A nanobody against a Streptomyces DUF1036 protein

The surface this nanobody covered was a patch of strands and loops, with aromatic rings and prolines lying among charged side chains. It belonged to a DUF1036 domain-containing protein from Streptomyces.

Target: MISIWNNHTQTIGAVIEWFNPNCKGDPWEKAGWYVIEPGTTKQVWRGNHNFNRFWYGFVFAVDGRKWTGNFPETVPPQAFQWCRTISSSTSESVGMFEKDAAGSGSNWVWAFGEVIPIP

Starting nanobody: QVQLQESGGGLVQAGGSLRLSCAASGTIFSIDIMGWYRQAPGKEREFVAAINDLGIQLYADSVKGRFTISRDNAKNTVYLQMNSLKPEDTAVYYCAVTVRLPSTGRLVTYWGQGTQVTVSS

Modelled complex:
Amino acid sequence: MISIWNNHTQTIGAVIEWFNPNCKGDPWEKAGWYVIEPGTTKQVWRGNHNFNRFWYGFVFAVDGRKWTGNFPETVPPQAFQWCRTISSSTSESVGMFEKDAAGSGSNWVWAFGEVIPIP
Amino acid sequence: QVQLQESGGGLVQAGGSLRLSCAASGTIFSIDIMGWYRQAPGKEREFVAAINDLGIQLYADSVKGRFTISRDNAKNTVYLQMNSLKPEDTAVYYCAVTVRLPSTGRLVTYWGQGTQVTVSS
Repeated sequence: MISIWNNHTQTIGAVIEWFNPNCKGDPWEKAGWYVIEPGTTKQVWRGNHNFNRFWYGFVFAVDGRKWTGNFPETVPPQAFQWCRTISSSTSESVGMFEKDAAGSGSNWVWAFGEVIPIP
Repeated sequence: QVQLQESGGGLVQAGGSLRLSCAASGTIFSIDIMGWYRQAPGKEREFVAAINDLGIQLYADSVKGRFTISRDNAKNTVYLQMNSLKPEDTAVYYCAVTVRLPSTGRLVTYWGQGTQVTVSS
């Protein structure tokens, strides 16, 4: 399973992209927005994530902070679950980061934020 | 450019077996996912099986337990062993390969031209 841990001080919204063999033409799917409150963890994938070795994501915080990468993808401003080839007139291009599931184990946590609590 | 060459289709009686092969060649940085899809006349293309570069397999419910996917990474080749074939398995079978391109680093899916499998009752 995959979870997102918000280690940032503001609410974050996340998009994820993965292999879905049931998508016509291009077997990749993207979904968002997963909203994660500061200091909390949200499960974004329940099943076994190890088949889909490469996962893609884009994360933004309400304070304007972004976690991005070099893989362009279109996303709408509202909630969605689309095959990768789908876009809309209100969609924007974002740079997605890539994560490799190799060695991630059964409980993969994606952490976002700069603040590290000191006990 | 990536080229896919499918083989192994044909006519078989119900309960029989066939083995499909698909070899990928061309300008390839790495191969991620290799898989098989099928399309019967008048129907939409449907997923059959896929295998990732670590050998982890994924099957459609309709073929689970009857079909086995495998790959040979040295030959860039994917195989589909189809056992206990049914007339409902009659379709054109397509190889699909997700390749990381050296020019962009992006994952792009290529499709074969298809091979006919016909299962008579």

All structures and outcomes here were computed rather than measured. Numbering runs sequentially along each chain, not by an antibody scheme. Mutations were always in the nanobody, and each mutant was compared with the reference, the best design up to that point.

We began with Asp32→Glu/Leu58→Val. Asp32 in CDR1 lay against target Phe54, and Leu58 in CDR2 against target Phe51. Computed binding went down. Both replacements kept their partners, so the contacts offered no explanation.

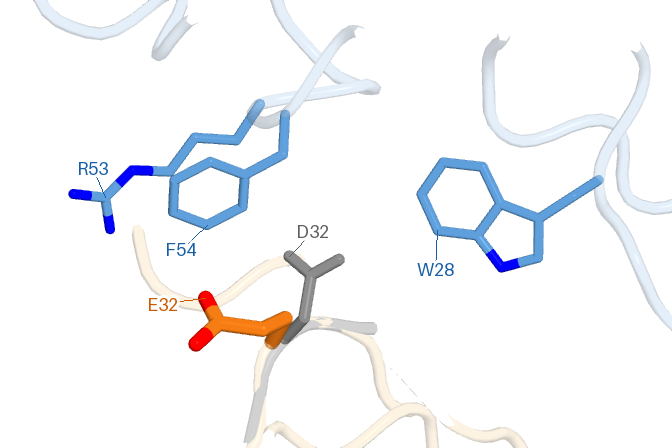
Asp32→Glu near target Trp28, Arg53 and Phe54, with the old side chain gray, the new one orange and the target blue. These views use one predicted model apiece and draw its polar contacts as dashes; a bond that most other predictions lack is treated as absent in the text.

Next came Ala50→Val, at a CDR2 position touching target Phe51. Computed binding stayed about level. Valine also reached target Phe19, and the nanobody's Arg100 met target Phe54, but the extra packing brought no clear benefit.

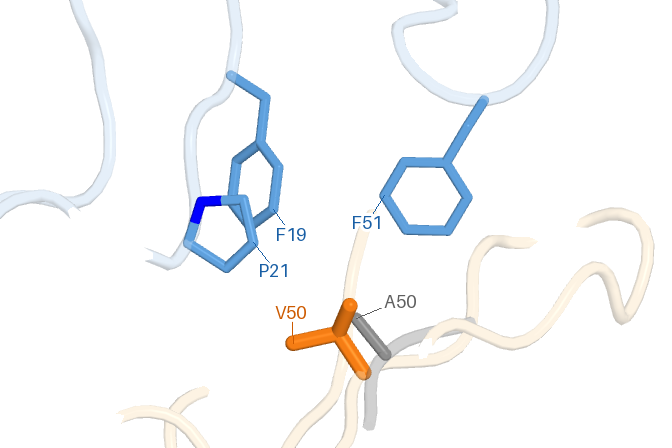
Ala50→Val with target Phe19, Pro21 and Phe51.

Asp32→Glu/Thr98→Ile/Arg100→Thr combined CDR1 and CDR3. Asp32 contacted target Phe54, Thr98 grazed target Trp28, and Arg100 formed a salt bridge with target Glu98. Computed binding fell sharply, and the complex could not be modelled reliably. Threonine cannot make that salt bridge, a plausible cause, though the other mutations may have contributed.

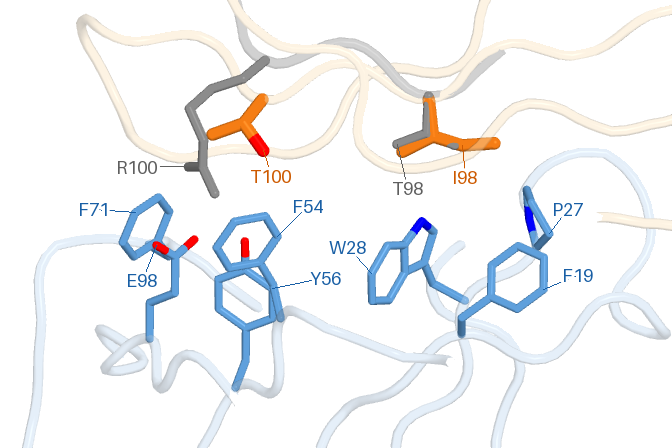
Arg100→Thr and Thr98→Ile, laid onto the earlier pose, with target Phe19, Trp28, Phe54 and Glu98.

Asn52→His/Asp53→Asn/Ile56→Val lay within CDR2. Asn52 packed against target Phe51 and hydrogen-bonded to its backbone, Asp53 paired with target Arg53, and Ile56 touched target Asn50 and Phe51. Again computed binding went far down, leaving no dependable placement. Disturbing a backbone hydrogen bond and a charge pair together may have unseated the loop.

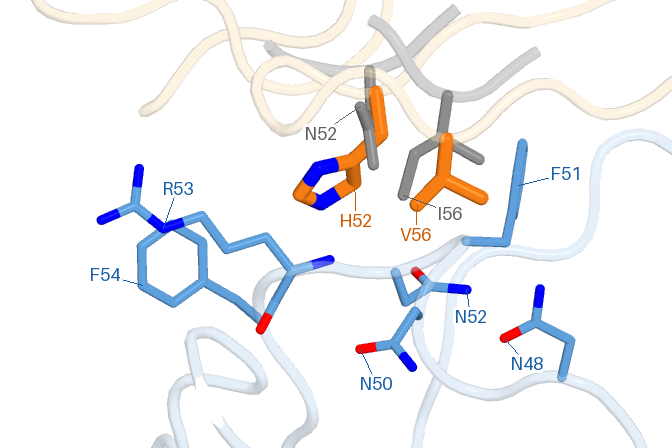
Asn52→His and Ile56→Val near target Asn50, Phe51 and Arg53.

Thr98→Leu changed only the CDR3 residue that grazed target Trp28. Computed binding went up, and this became the reference. Leucine packed against target Phe19 and Trp28, probably because its longer, nonpolar side chain filled space that threonine could not. The nanobody's Thr109 also gained a hydrogen bond to target Asp26, while its Trp111 lost contact with target Gly25.

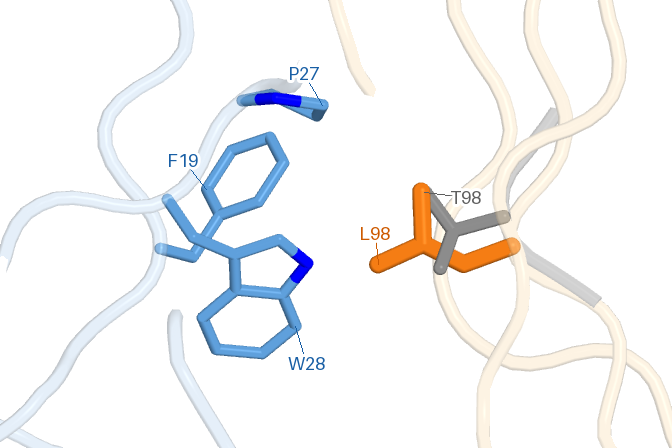
Thr98→Leu with target Phe19, Pro27 and Trp28.

Arg106→Ile/Thr109→Val was also in CDR3. Arg106 hydrogen-bonded to the backbone of target Asn70 and touched target Phe71 and Pro72, though near the like-charged target Arg84. Thr109 contacted target Asp26 and Pro27. The drop in computed binding was large. Isoleucine only brushed target Phe71, valine kept only target Pro27, and the nanobody's Tyr37 left target Pro21. Losing both hydrogen bonds may have loosened the loop.

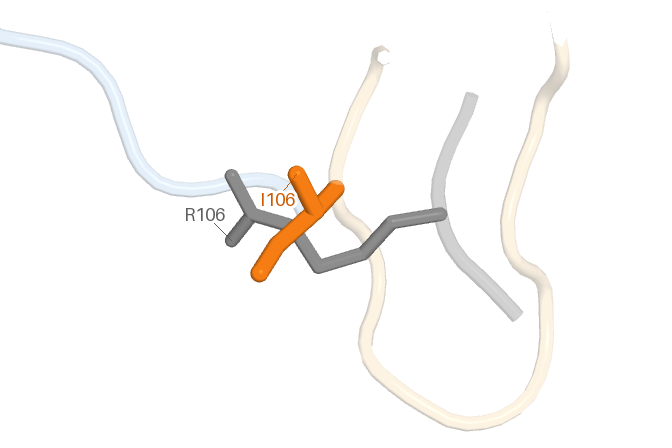
Arg106→Ile, with the old nanobody laid onto the new pose and no target residue close enough to draw.

In CDR2, Ile56→Val/Gln57→Met altered one residue resting on target Phe51 and another skimming it. Computed binding rose, and both mutations joined the reference. The contacts were essentially the same, leaving the gain unexplained.

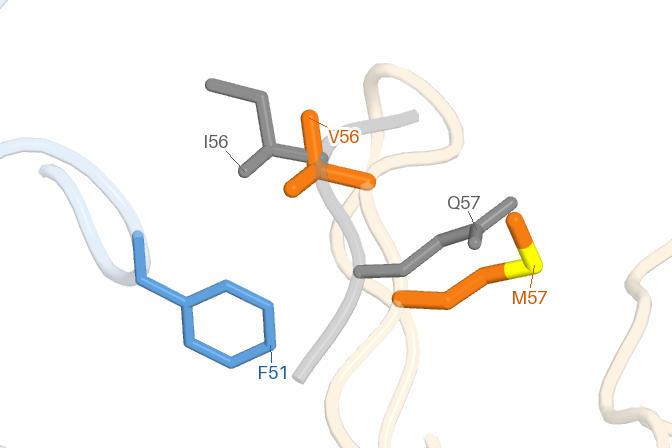
Ile56→Val and Gln57→Met beside target Phe51.

Then came Val108→Lys/Thr109→Val. Val108 had no stable partner, while Thr109 contacted target Asp26 and Pro27. Computed binding declined. Lysine found no partner either, and valine kept the proline contact without the hydrogen bond. The nanobody's Asp32 also lost a hydrogen bond to target Asn52, so the cost may have been spread out.

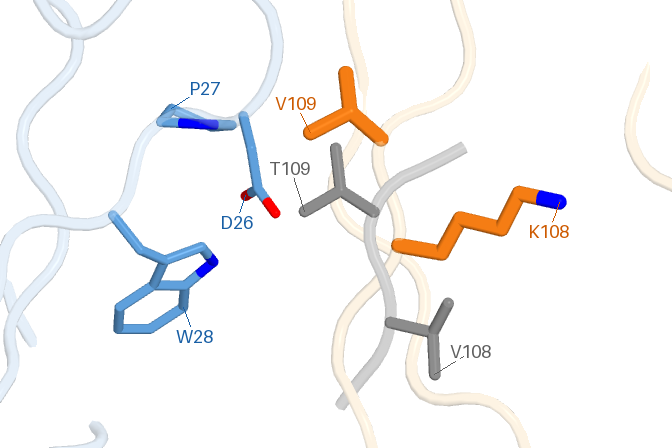
Thr109→Val and Val108→Lys near target Asp26, Pro27 and Trp28.

Leu58→Arg/Thr109→Val changed the leucine on target Phe51 along with the same threonine. Computed binding went down steeply. Both new residues kept their packing, but the hydrogen bond to target Asp26 disappeared, and CDR1 lost its contacts with target Asn52. The nanobody's own Asn52 gained a hydrogen bond to the backbone of target Asn50, suggesting a shifted fit.

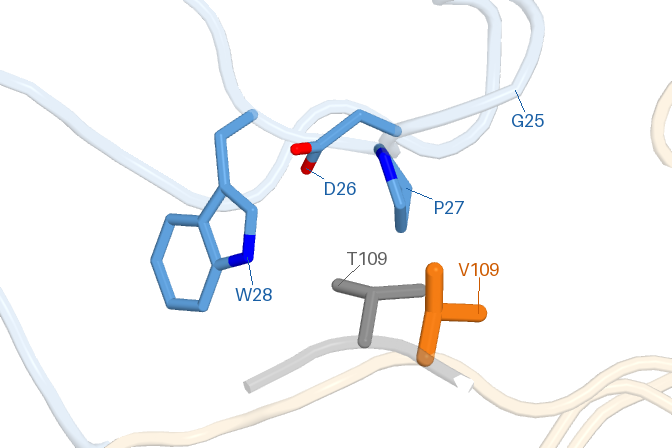
Thr109→Val with target Gly25, Asp26, Pro27 and Trp28.

Thr109→Val alone tested the residue hydrogen-bonded to target Asp26 and lying on target Pro27. Computed binding hardly moved. Valine, similar in shape to threonine, packed against both. That hydrogen bond was apparently dispensable, and this mutation by itself could not explain the preceding losses.

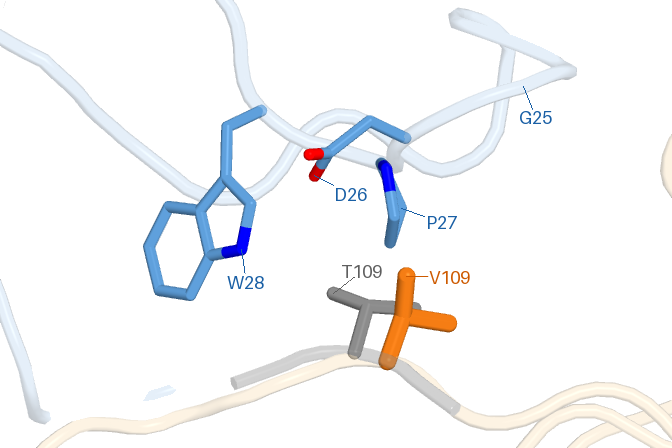
Thr109→Val alone, beside target Asp26, Pro27 and Trp28.

Met57→Ala/Val99→Ala shortened a residue skimming target Phe51 and a CDR3 residue with no lasting contact. Computed binding went down. The alanines showed the same contacts as before, and the nanobody's Thr109 lost its hydrogen bond, too little to explain the result.

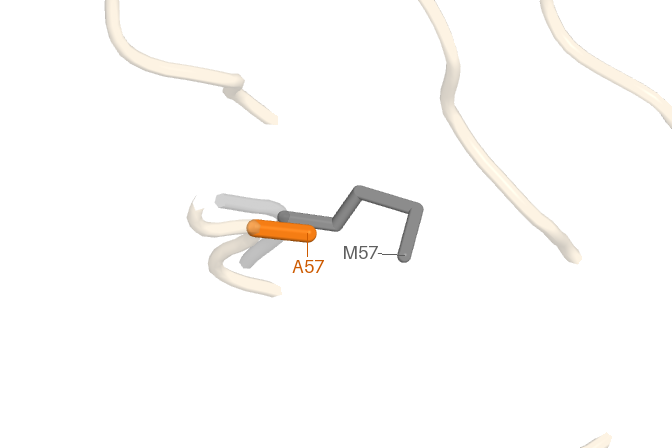
Met57→Ala, with no target residue close enough to draw.

Leu58→Arg alone replaced the leucine against target Phe51. This lowered computed binding. Arginine still lay on the ring, but the nanobody's hydrogen bonds to target Asn52 and Asp26 were lost. With these neighbors, the longer, charged side chain perhaps disturbed the fit.

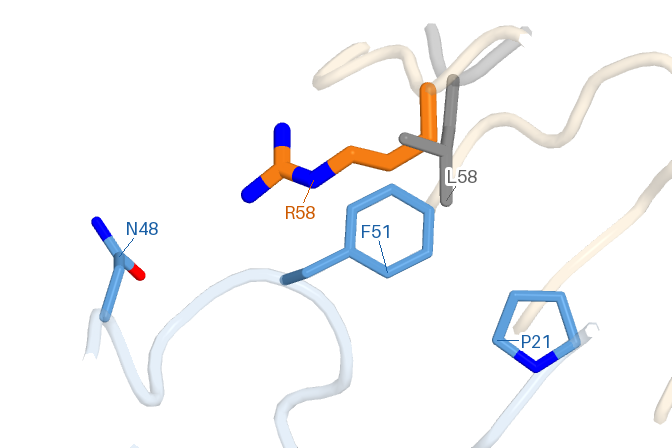
Leu58→Arg with target Pro21, Asn48 and Phe51.

Leu58→Arg/Arg106→Ile also changed the arginine that contacted target Pro72 and the backbone of target Asn70. Computed binding was again down. Arg58 stayed on target Phe51, while isoleucine packed on target Phe71 without the hydrogen bond. Since Leu58→Arg was unfavorable alone, isoleucine's share was unclear.

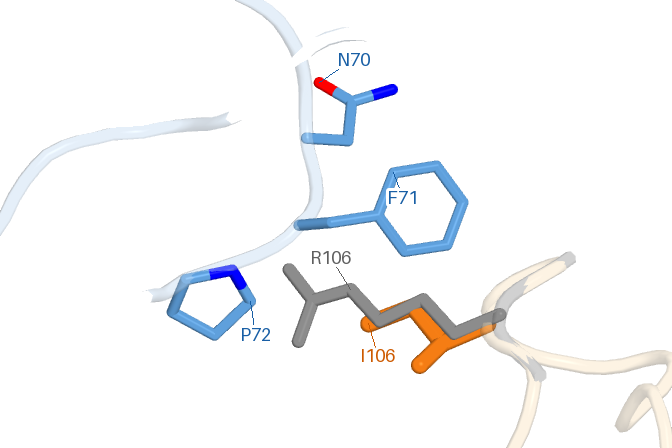
Arg106→Ile with target Asn70, Phe71 and Pro72.

Ala50→Val/Arg106→Ile paired the alanine on target Phe51 with that same arginine. Computed binding fell. Valine reached target Phe19, Pro21 and Phe51, and isoleucine touched target Asn70 and Phe71. Ala50→Val had been neutral earlier, so the lost backbone hydrogen bond was a reasonable suspect.

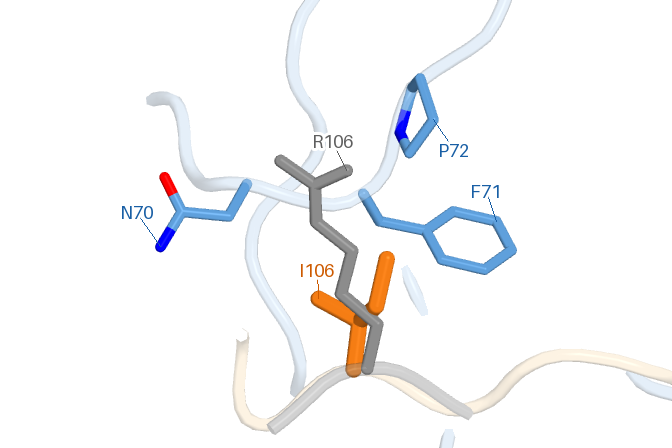
Arg106→Ile beside target Asn70, Phe71 and Pro72.

Ala50→Val/Met57→Ala/Leu58→Arg changed three CDR2 residues around target Phe51, with Met57 only skimming it. Computed binding went up, and all three entered the reference. Valine packed on target Phe19, Pro21 and Phe51, while alanine and arginine kept their predecessors' contacts. The gain came despite lost contacts with target Asn52 and Asp26. Arginine had been unfavorable alone, so its new neighbors may have accommodated it better.

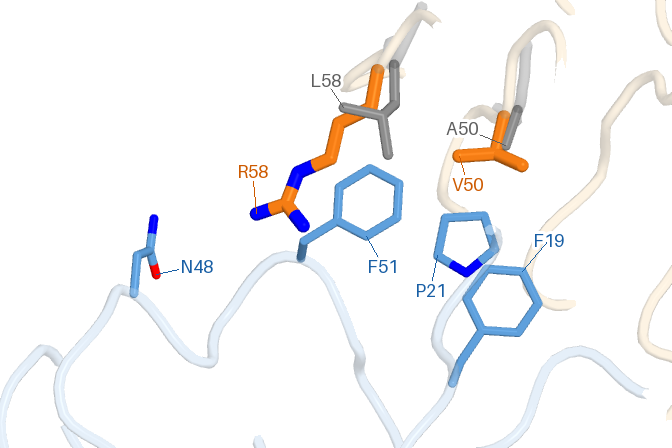
Ala50→Val and Leu58→Arg with target Phe19, Pro21, Asn48 and Phe51.

Val108→Lys revisited a CDR3 position without a stable partner. Computed binding held steady. Lysine likewise made no lasting contact, probably leaving its charge in solvent, although the nanobody's Arg106 slipped off target Phe71.

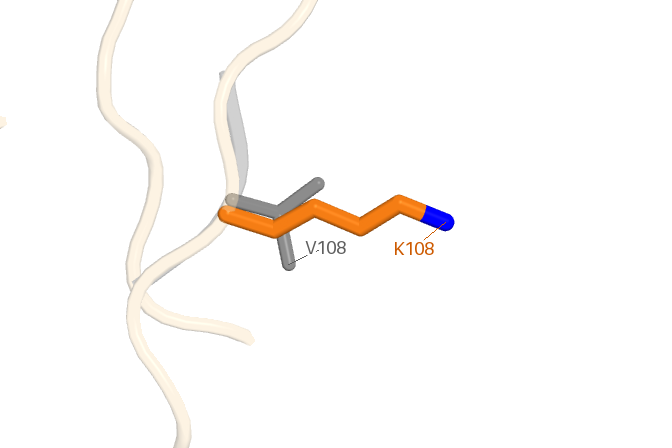
Val108→Lys, with no target residue close enough to draw.

Val99→Ala/Thr109→Val combined a residue that touched nothing consistently with one now contacting only target Pro27. Computed binding increased, and the reference took both mutations. Ala99 remained out of contact, while Val109 packed on target Pro27 and Trp28. The nanobody's Leu107 left target Trp28, and its Arg100 left target Phe54. With the threonine's hydrogen bond already gone, a nonpolar residue may have suited the site, though alanine could also have helped indirectly.

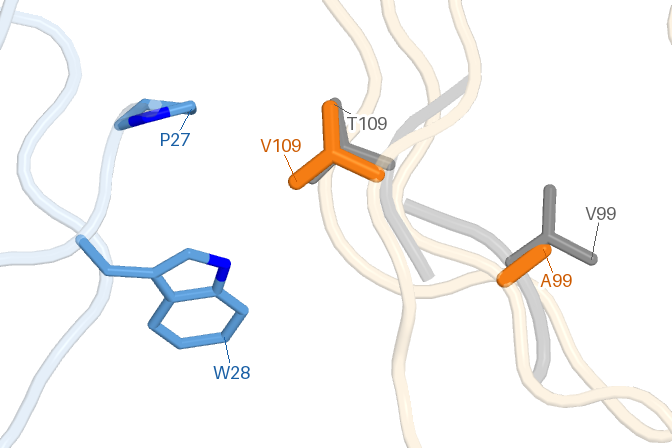
Thr109→Val and Val99→Ala near target Pro27 and Trp28.

In Pro102→Arg/Arg106→Ile, the CDR3 proline had no regular partner and Arg106 rested on target Pro72. Computed binding was essentially unchanged, so the reference stood. Arg102 found no partner, and isoleucine brushed target Asn70 and Phe71. Arg106 no longer had its backbone hydrogen bond, which may have made it easier to replace.

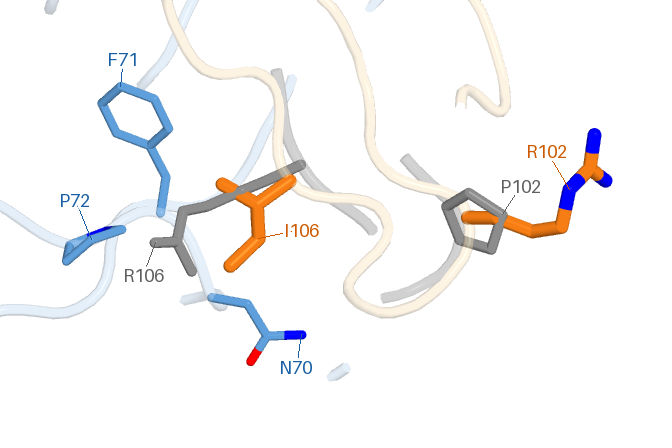
Arg106→Ile and Pro102→Arg near target Asn70, Phe71 and Pro72.

Ile33→Leu/Val56→Ile/Val109→Ile touched all three CDRs. Ile33 packed on target Phe19 and Phe51, Val56 on target Phe51, and Val109 on target Pro27 and Trp28. Computed binding went down. Leu33 and Ile56 kept their partners, but Ile109 traded its pair for target Phe19, and the nanobody's Trp111 left target Pro27. The larger residue at 109 may have displaced this corner, though it was never tested alone.

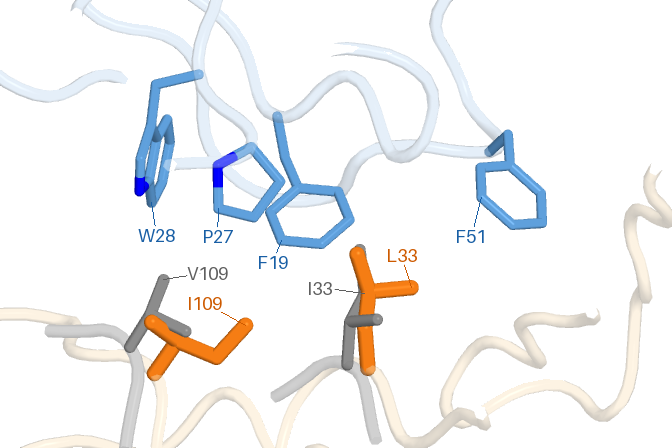
Val109→Ile and Ile33→Leu with target Phe19, Pro27, Trp28 and Phe51.

The best design overall carried Ala50→Val/Ile56→Val/Gln57→Ala/Leu58→Arg/Thr98→Leu/Val99→Ala/Thr109→Val. Its computed binding was far above the starting nanobody's, and its interface was predicted with confidence.

Final nanobody: QVQLQESGGGLVQAGGSLRLSCAASGTIFSIDIMGWYRQAPGKEREFVAVINDLGVARYADSVKGRFTISRDNAKNTVYLQMNSLKPEDTAVYYCAVLARLPSTGRLVVYWGQGTQVTVSS

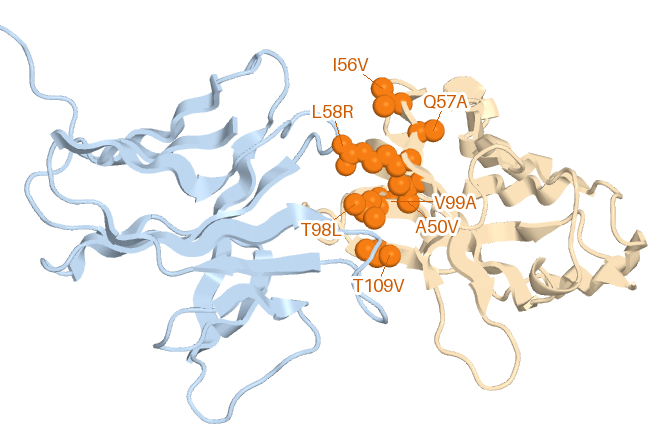
The final complex, with the target pale blue, the nanobody pale orange and side chains that differ from the start as orange spheres.

The predictions favored nonpolar side chains fitted to the target's exposed rings. The clearest case was leucine at nanobody position 98, against target Phe19 and Trp28. Target Phe51 was surrounded by the nanobody's Ile33, Val50, Asn52, Val56 and Arg58, with the arginine favorable only alongside Val50 and Ala57. The nanobody's Val109 and Trp111 covered target Pro27, its Tyr37 and Phe47 covered target Pro21, and its Asp32 and Leu107 covered target Phe54.

The favored design also kept its polar anchors: nanobody Asn52 to the backbone of target Phe51, and salt bridges from nanobody Glu44, Asp53 and Arg100 to target Lys24, Arg53 and Glu98, respectively. None was tested singly, but the predictions argued against disturbing positions 52, 53 and 100. They also argued against removing Arg106 while it held the target's backbone, and gave no reward for positive charge at the non-contacting positions 102 and 108. Above all, they favored judging side chains with their neighbors, since mutations that were neutral or unfavorable alone could belong to a better combination.